Designing a minibinder against a streptococcal acetyltransferase

The target is an acetyltransferase from Streptococcus, or possibly one domain of it.

Target sequence: MLATPLSIYLVLVDDEEIIGFARYMTDEVEMTFIGELIIAKNYRRQGLDRRLIEEISTRHPMTRLELVSEEDNFYKAVGFSFIGHGFRKR

Starting binder, 64 residues: MREIFSISAADLSDSVREALEELVEEFRSLDFDSSSGDSSALRRRLAGAFRAIAARNGLAAIIN

Modelled complex:
């Protein structure tokens, strides 16, 4: 496989401290998959995860945003729909 | 002031990408271990490292 990694990282910083992080992949035309979304414990429940999601959506507006999570109510409130269960091989 | 930096792995050499992955792992560990020392200093060091990687790619986005 050629060394052409597809991940894009968003790093959220407040007053020179990292407080959040997202890692995602996109084909730019159909699907954007959010593999990680982490907000530092003391900064949660302030809409920062929604802000990172909105940034990803704005950067890739032609795609569907998809992810896997157990936080059903949060992602529904942000605008996601349940599409099925996830399975991992490894 | 809050900022978002964007880093595309496709723009990184293999060694820089590996360094980035180590930084991400360090952040994950800090976020899960709330009883370890002063996390503020660690978050400042991590932000500096990510900013240095972003600066090498000439890309940053700032939010208000």
């Amino acid at each position: 496989m050629l060394a052409t990694p597809l991940s894009i990282y968003l790093v959220l910083v407040d007053d020179e401290e990292i407080i959040g992080f997202a890692r995602y992949m996109t084909d730019e035309v159909e699907m954007t998959f959010i593999g990680e979304l982490i907000i530092a414990k003391n900064y949660r429940r302030q809409g920062l995860d929604r802000r990172l999601i909105e940034e990803i959506s704005t950067r890739h507006p032609m795609t569907r945003l998809e992810l896997v999570s157990e936080e059903d109510n949060f992602y529904k409130a942000v605008g996601f729909s349940f599409i099925g269960h996830g399975f991992r091989k490894r | 002031m809050r900022e978002i930096f964007s880093i595309s792995a496709a723009d990184l050499s293999d060694s820089v990408r590996e360094a980035l992955e180590e930084l991400v792992e360090e952040f994950r560990s800090l976020d899960f271990d709330s009883s370890s020392g002063d996390s503020s200093a660690l978050r400042r060091r991590l932000a500096g490292a990510f900013r240095a990687i972003a600066a090498r790619n000439g890309l940053a986005a700032i939010i208000n």

The site includes a target strand running through Tyr9, Val11 and Val13, an acidic turn from Asp14 to Glu17, and a surface around Ile18, Phe21 and Ile38. The binder lays its first strand alongside the target's and brings two helices against the neighboring surface.

All structures and changes in binding here come from computation, not experiment. Each candidate carries two swaps in the binder and is compared with the reference, the best design so far, which stays in place unless outperformed.

1. What does D31N/R43L do to the starting design? Prediction: it underperforms in silico. Binder Asp31 forms a salt bridge with target Arg44, and binder Arg43 with target Glu17. Both vanish, leaving Asn31 without a steady partner and Leu43 against target Ala40. Lost charge pairing may be the cost.

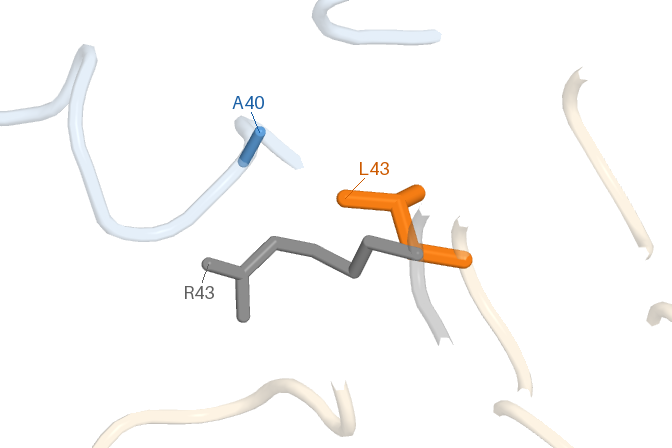
R43L near target Ala40, with the old side chain gray, the new one orange and the target blue. Each close-up shows one of several predicted models, with close polar atoms joined by dashes; some don't hold up in repeat predictions, and the text doesn't count them.

2. How does R28D/D31V fare? Prediction: the candidate underperforms in silico. Binder Arg28 pairs with target Glu36, whereas the shorter, negative Asp28 only grazes target Ile38 and Arg44. Val31 keeps none of the aspartate's contacts, so either swap could be responsible.

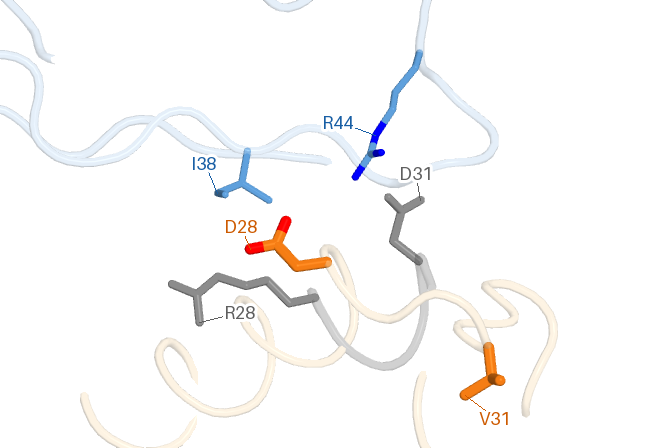
R28D/D31V with target Ile38 and Arg44.

3. What happens with R44E/F50A? Prediction: it underperforms by a wide margin in silico, and no reliable complex emerges. Binder Arg44 pairs with target Glu16 and Glu17, which would probably repel a glutamate. Alanine also removes the Phe50 ring that covers target Val11 and Ile18.

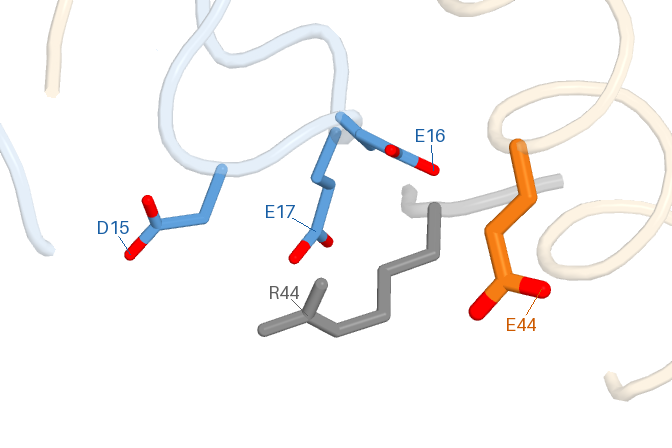
R44E with target Asp15, Glu16 and Glu17.

4. And S34D/N64T? Prediction: this pair outperforms in silico and becomes the reference. Neither loop position holds a steady contact with the target before or after, so the contacts leave the gain unexplained.

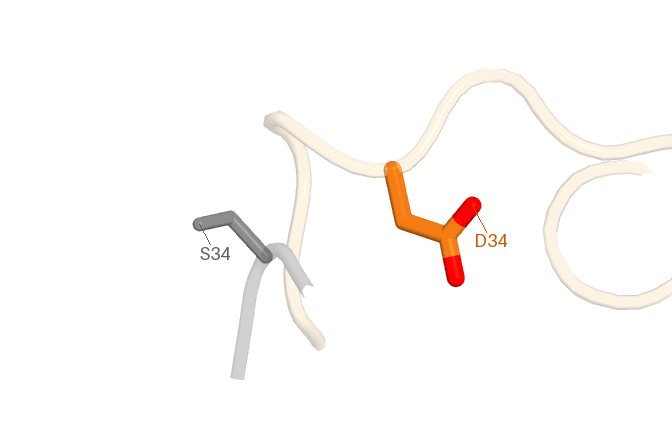
S34D, with no target residue close enough to draw.

5. Does S8N/I62Y change anything? Prediction: it roughly ties in silico and is not kept. Binder Asn8 settles against target Ile8, which serine only brushes, and Tyr62 just reaches target Arg51. Elsewhere, binder Arg2 loses its salt bridge to target Asp14, perhaps offsetting the gains.

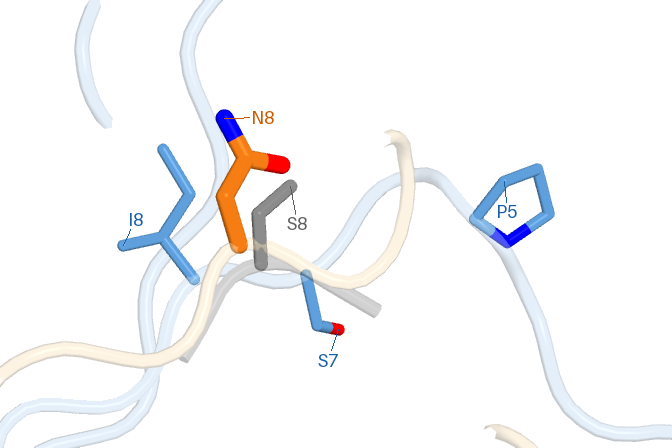
S8N with target Pro5, Ser7 and Ile8.

6. What follows from R2Y/R44P? Prediction: in silico, the candidate underperforms. Binder Tyr2 adds packing on target Leu12 and Ile19 but cannot replace arginine's salt bridge to Asp14. Pro44 gives up the bridges to target Glu16 and Glu17 and may distort its helix. Both swaps remove positive charge beside the acidic turn.

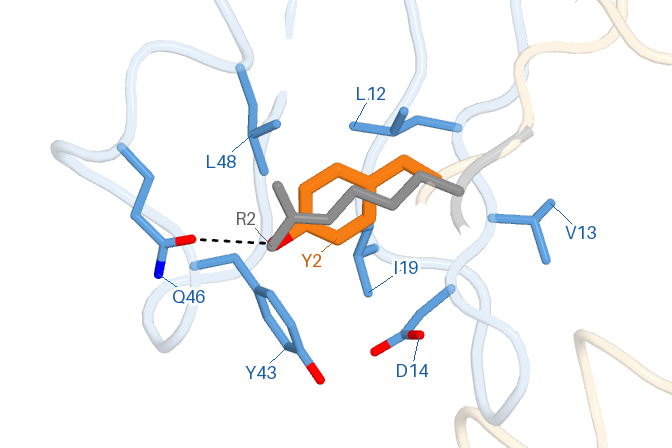
R2Y with target Leu12, Asp14, Ile19, Gln46 and Leu48.

7. Where does L20M/R43Q land? Prediction: it underperforms the reference in silico. Binder Met20 rests on target Tyr9, as leucine does. Gln43 keeps the backbone hydrogen bond to target Ile18 but loses the salt bridge to Glu17, suggesting that polarity alone may not replace charge here.

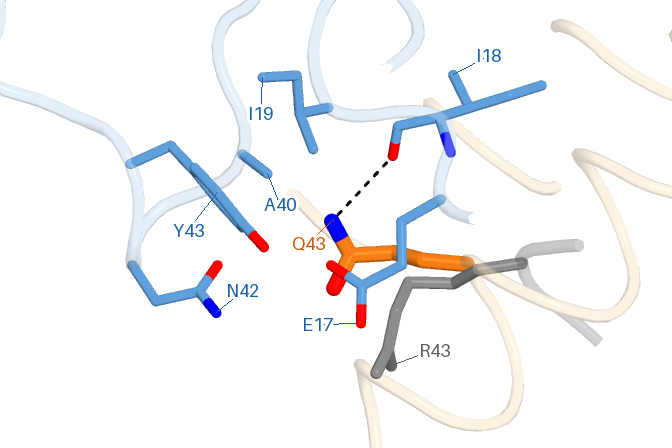
R43Q with target Glu17, Ile18 and Ile19.

8. How about S40V/L46A? Prediction: it underperforms heavily in silico. Valine lacks the hydroxyl with which binder Ser40 hydrogen-bonds to target Glu17. Ala46 still touches target Ile18, but offers less hydrophobic bulk than leucine, which could loosen both the interface and the binder's core.

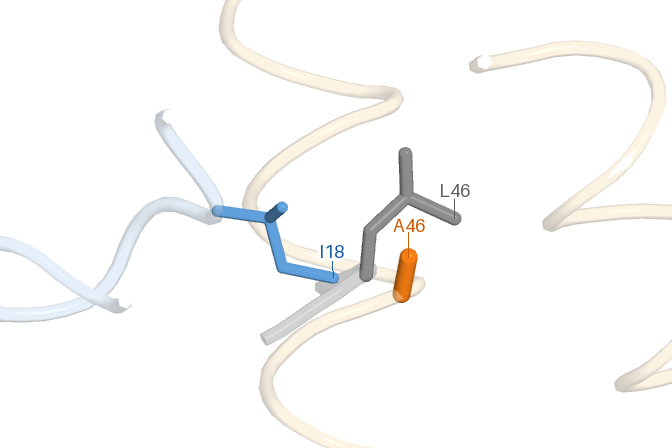
L46A with target Ile18.

9. What is the effect of R28Y/D33P? Prediction: this candidate underperforms in silico. Binder Tyr28 escapes the like charge of target Arg23 and packs on Glu36 and Ile38, but trades the Glu36 salt bridge for a hydrogen bond, possibly a poor exchange. Pro33 loses a faint contact with target Lys41.

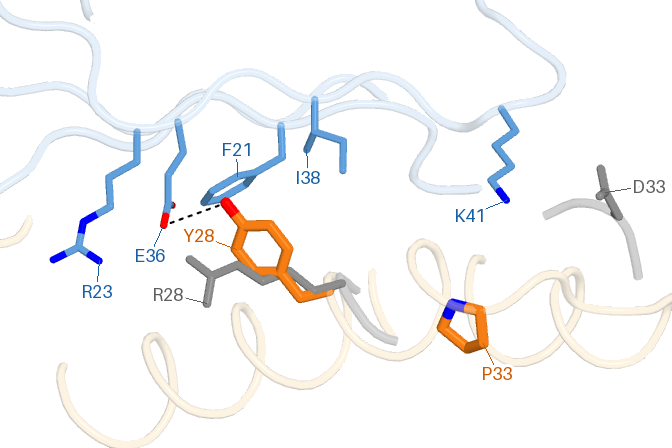
R28Y/D33P with target Arg23, Glu36, Ile38 and Lys41.

10. How does I4V/I62E compare? Prediction: the pair underperforms in silico. Binder Ile4 sits among target Leu10, Leu12, Arg51 and Leu52, while the smaller valine reaches only Leu10 and Leu52. Position 62 has no steady partner either way, so an underfilled pocket is the more visible explanation.

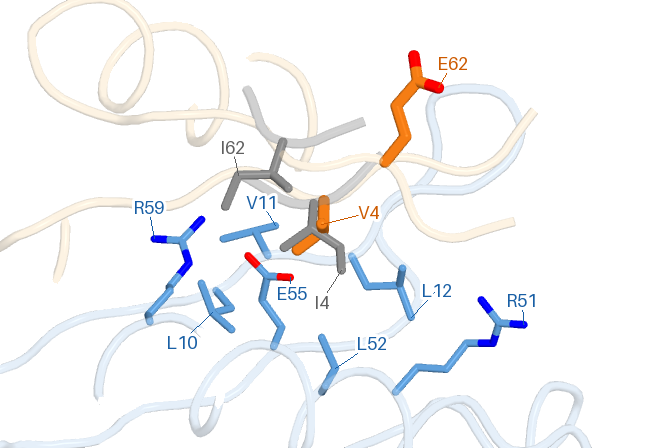
I4V/I62E with target Leu10, Leu12, Arg51 and Leu52.

11. What comes of F5V/R43M? Prediction: it underperforms sharply in silico. The binder shifts on the target. Val5 retains backbone pairing with target Val11 but loses the ring's packing on Val11 and Val13. Met43 rests on target Ile19, giving up the Glu17 salt bridge and the Ile18 hydrogen bond.

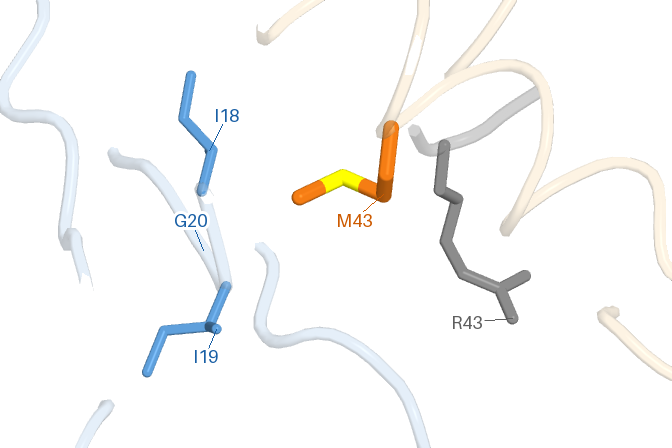
R43M with target Ile18, Ile19 and Gly20.

12. And E18F/S40N? Prediction: in silico, it underperforms by a large margin. Binder Phe18 loses glutamate's contact with target Leu2. Asn40, although polar, fails to reproduce serine's hydrogen bond to target Glu17, so the size and geometry of the donor may matter.

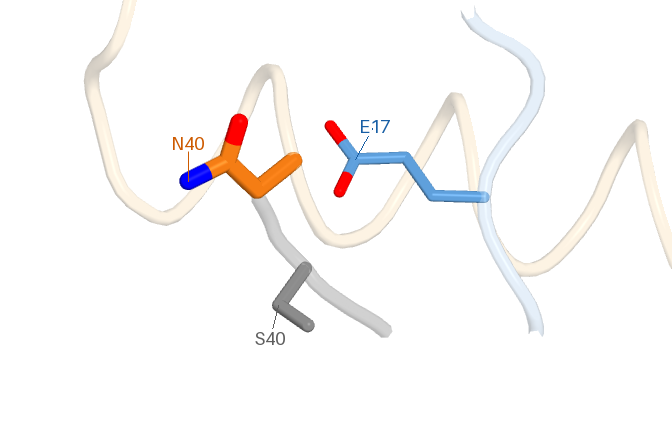
S40N with target Glu17.

13. What does E18R/R51H bring? Prediction: the candidate greatly underperforms in silico. Binder Arg18 only skims target Leu2, and His51 lightly touches target Val13, as arginine does, plus Glu16. These small differences hardly explain the drop, though binder Leu-free strand and loop contacts also slip, including Ala9's backbone bond to target Ser7.

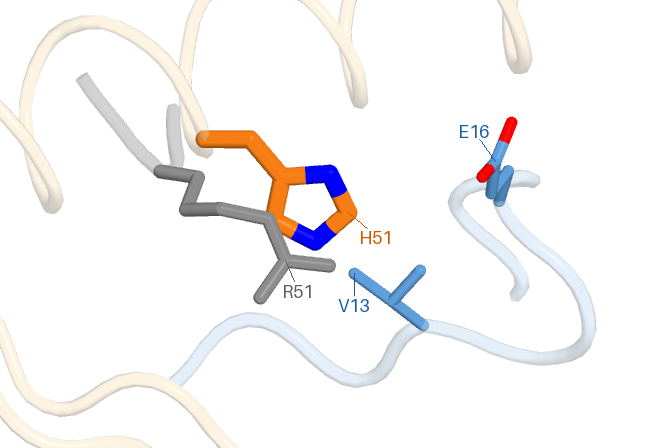
R51H with target Val13 and Glu16.

14. How does F5Q/I7W turn out? Prediction: it underperforms severely in silico, with no dependable placement on the target. Binder Phe5 and Ile7 pair through their backbones with target Val11 and Tyr9. Glutamine removes the ring lying on target Val11 and Val13, and tryptophan may crowd the paired strands.

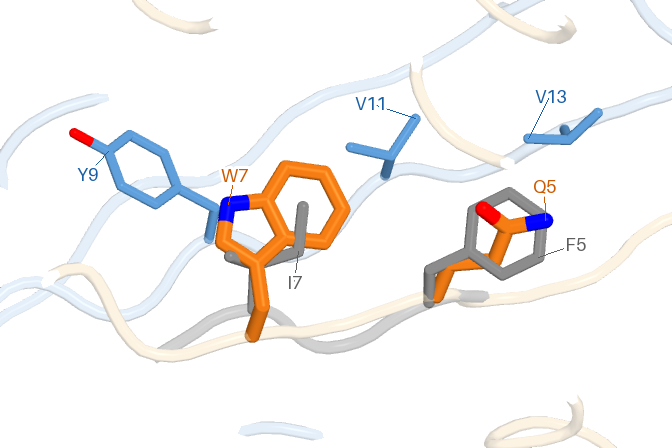
F5Q/I7W with target Tyr9, Val11 and Val13.

15. What happens with V24F/D31A? Prediction: it outperforms by a wide margin in silico and is carried forward. Binder Phe24 keeps valine's contacts with target Tyr9 and Phe21 and also reaches Val11, plausibly filling this hydrophobic patch better. Asp31 has no steady contact in the reference, whereas Ala31 hydrogen-bonds through its backbone to target Arg44. Binder Asp34 also gains a salt bridge to target Lys41. The swaps' shares cannot be separated.

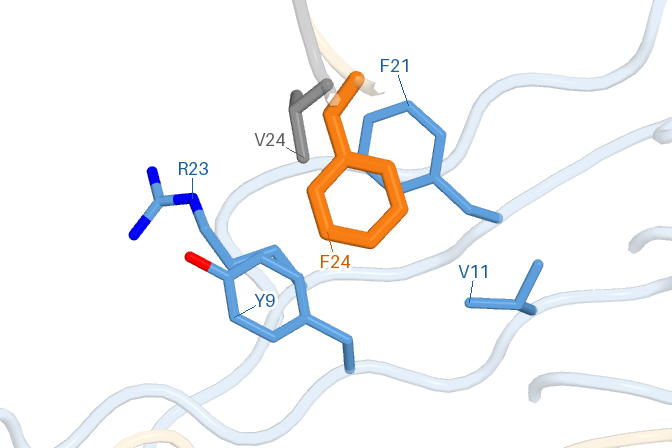
V24F with target Tyr9, Val11 and Phe21.

16. Where does M1K/L46A land? Prediction: it underperforms the new reference badly in silico. Binder Lys1 keeps backbone pairing with target Asp15 but loses another hydrogen bond to it. Position 46 only grazes target Ile18 before and after, so contacts explain little. Both candidates containing L46A drop steeply, hinting that leucine supports the binder's fold.

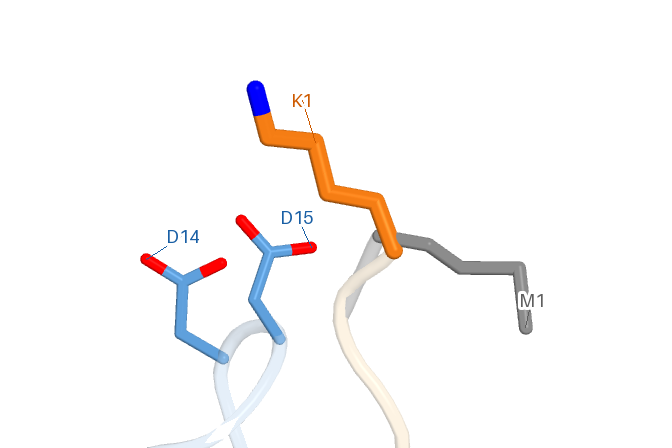
M1K with target Asp14 and Asp15.

17. How does S8V/A9L fare? Prediction: the pair outperforms in silico and takes over as the reference. Binder Val8 packs against target Ile8, while Leu9 keeps alanine's contacts with target Pro5 and Ser7 and adds Tyr9. Asn8 also reached Ile8 in a candidate that only tied, so valine's preference for strands or leucine's extra reach may matter more than that contact.

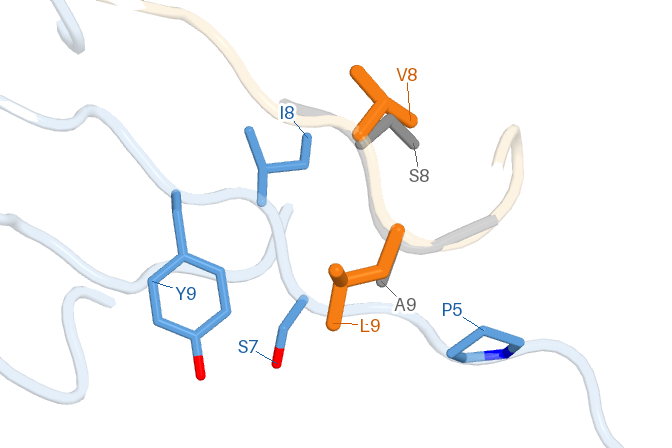
S8V/A9L with target Pro5, Ser7, Ile8 and Tyr9.

18. What does E3K/R28M do? Prediction: in silico, it underperforms. Binder Lys3 preserves backbone pairing with target Val13. Met28 still lies on target Phe21 and Glu36 but loses the Glu36 salt bridge and the Ile38 contact. Every replacement tried for Arg28 loses that bridge, though always alongside another swap.

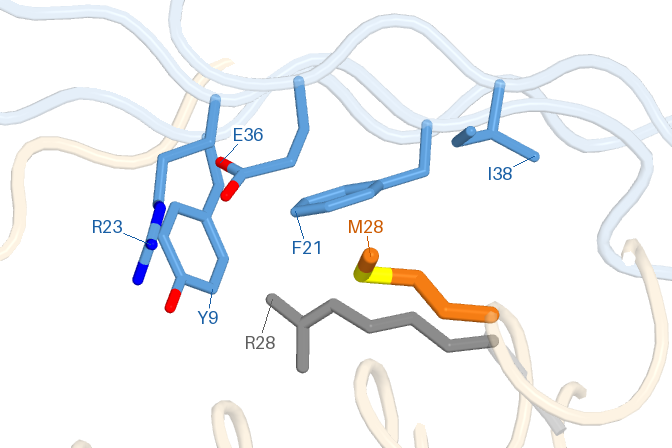
R28M with target Phe21, Arg23, Glu36 and Ile38.

The best design overall is candidate 17, carrying S8V/A9L/V24F/D31A/S34D/N64T. It far outperforms the start in silico, and its interface is predicted with confidence.

Final sequence: MREIFSIVLADLSDSVREALEELFEEFRSLAFDDSSGDSSALRRRLAGAFRAIAARNGLAAIIT

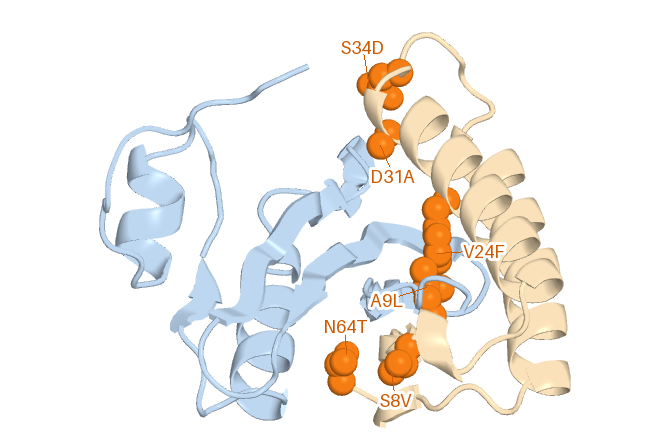
The final complex, with the target pale blue, the binder pale orange and the side chains that differ from the start as orange spheres.

What does this target want? Since the swaps come in pairs, preferences at single positions are inferences. The predictions favor a binder strand paired with the target from Ser7 to Asp15, with hydrophobic side chains along it: Ile4 in the leucine pocket, Phe5 over target Val13, and Ile7, Val8 and Leu9 around target Ile8 and Tyr9. From the binder's helices, they favor aromatic Phe24, Phe27 and Phe50 covering target Tyr9, Val11, Ile18 and Phe21, with leucine kept at 46 and a small alanine accepted at 31.

Around this patch, the predictions favor binder arginines at 2, 43 and 44 facing the acidic turn, and at 28 facing target Glu36. Binder Ser40 supplies a small hydrogen-bond donor for target Glu17, and Asp34 a negative partner for target Lys41. They disfavor neutralizing or reversing those arginines, replacing Ser40 or Glu18 with bulkier residues, and shrinking the binder's hydrophobic side chains at 4, 5, 46 or 50.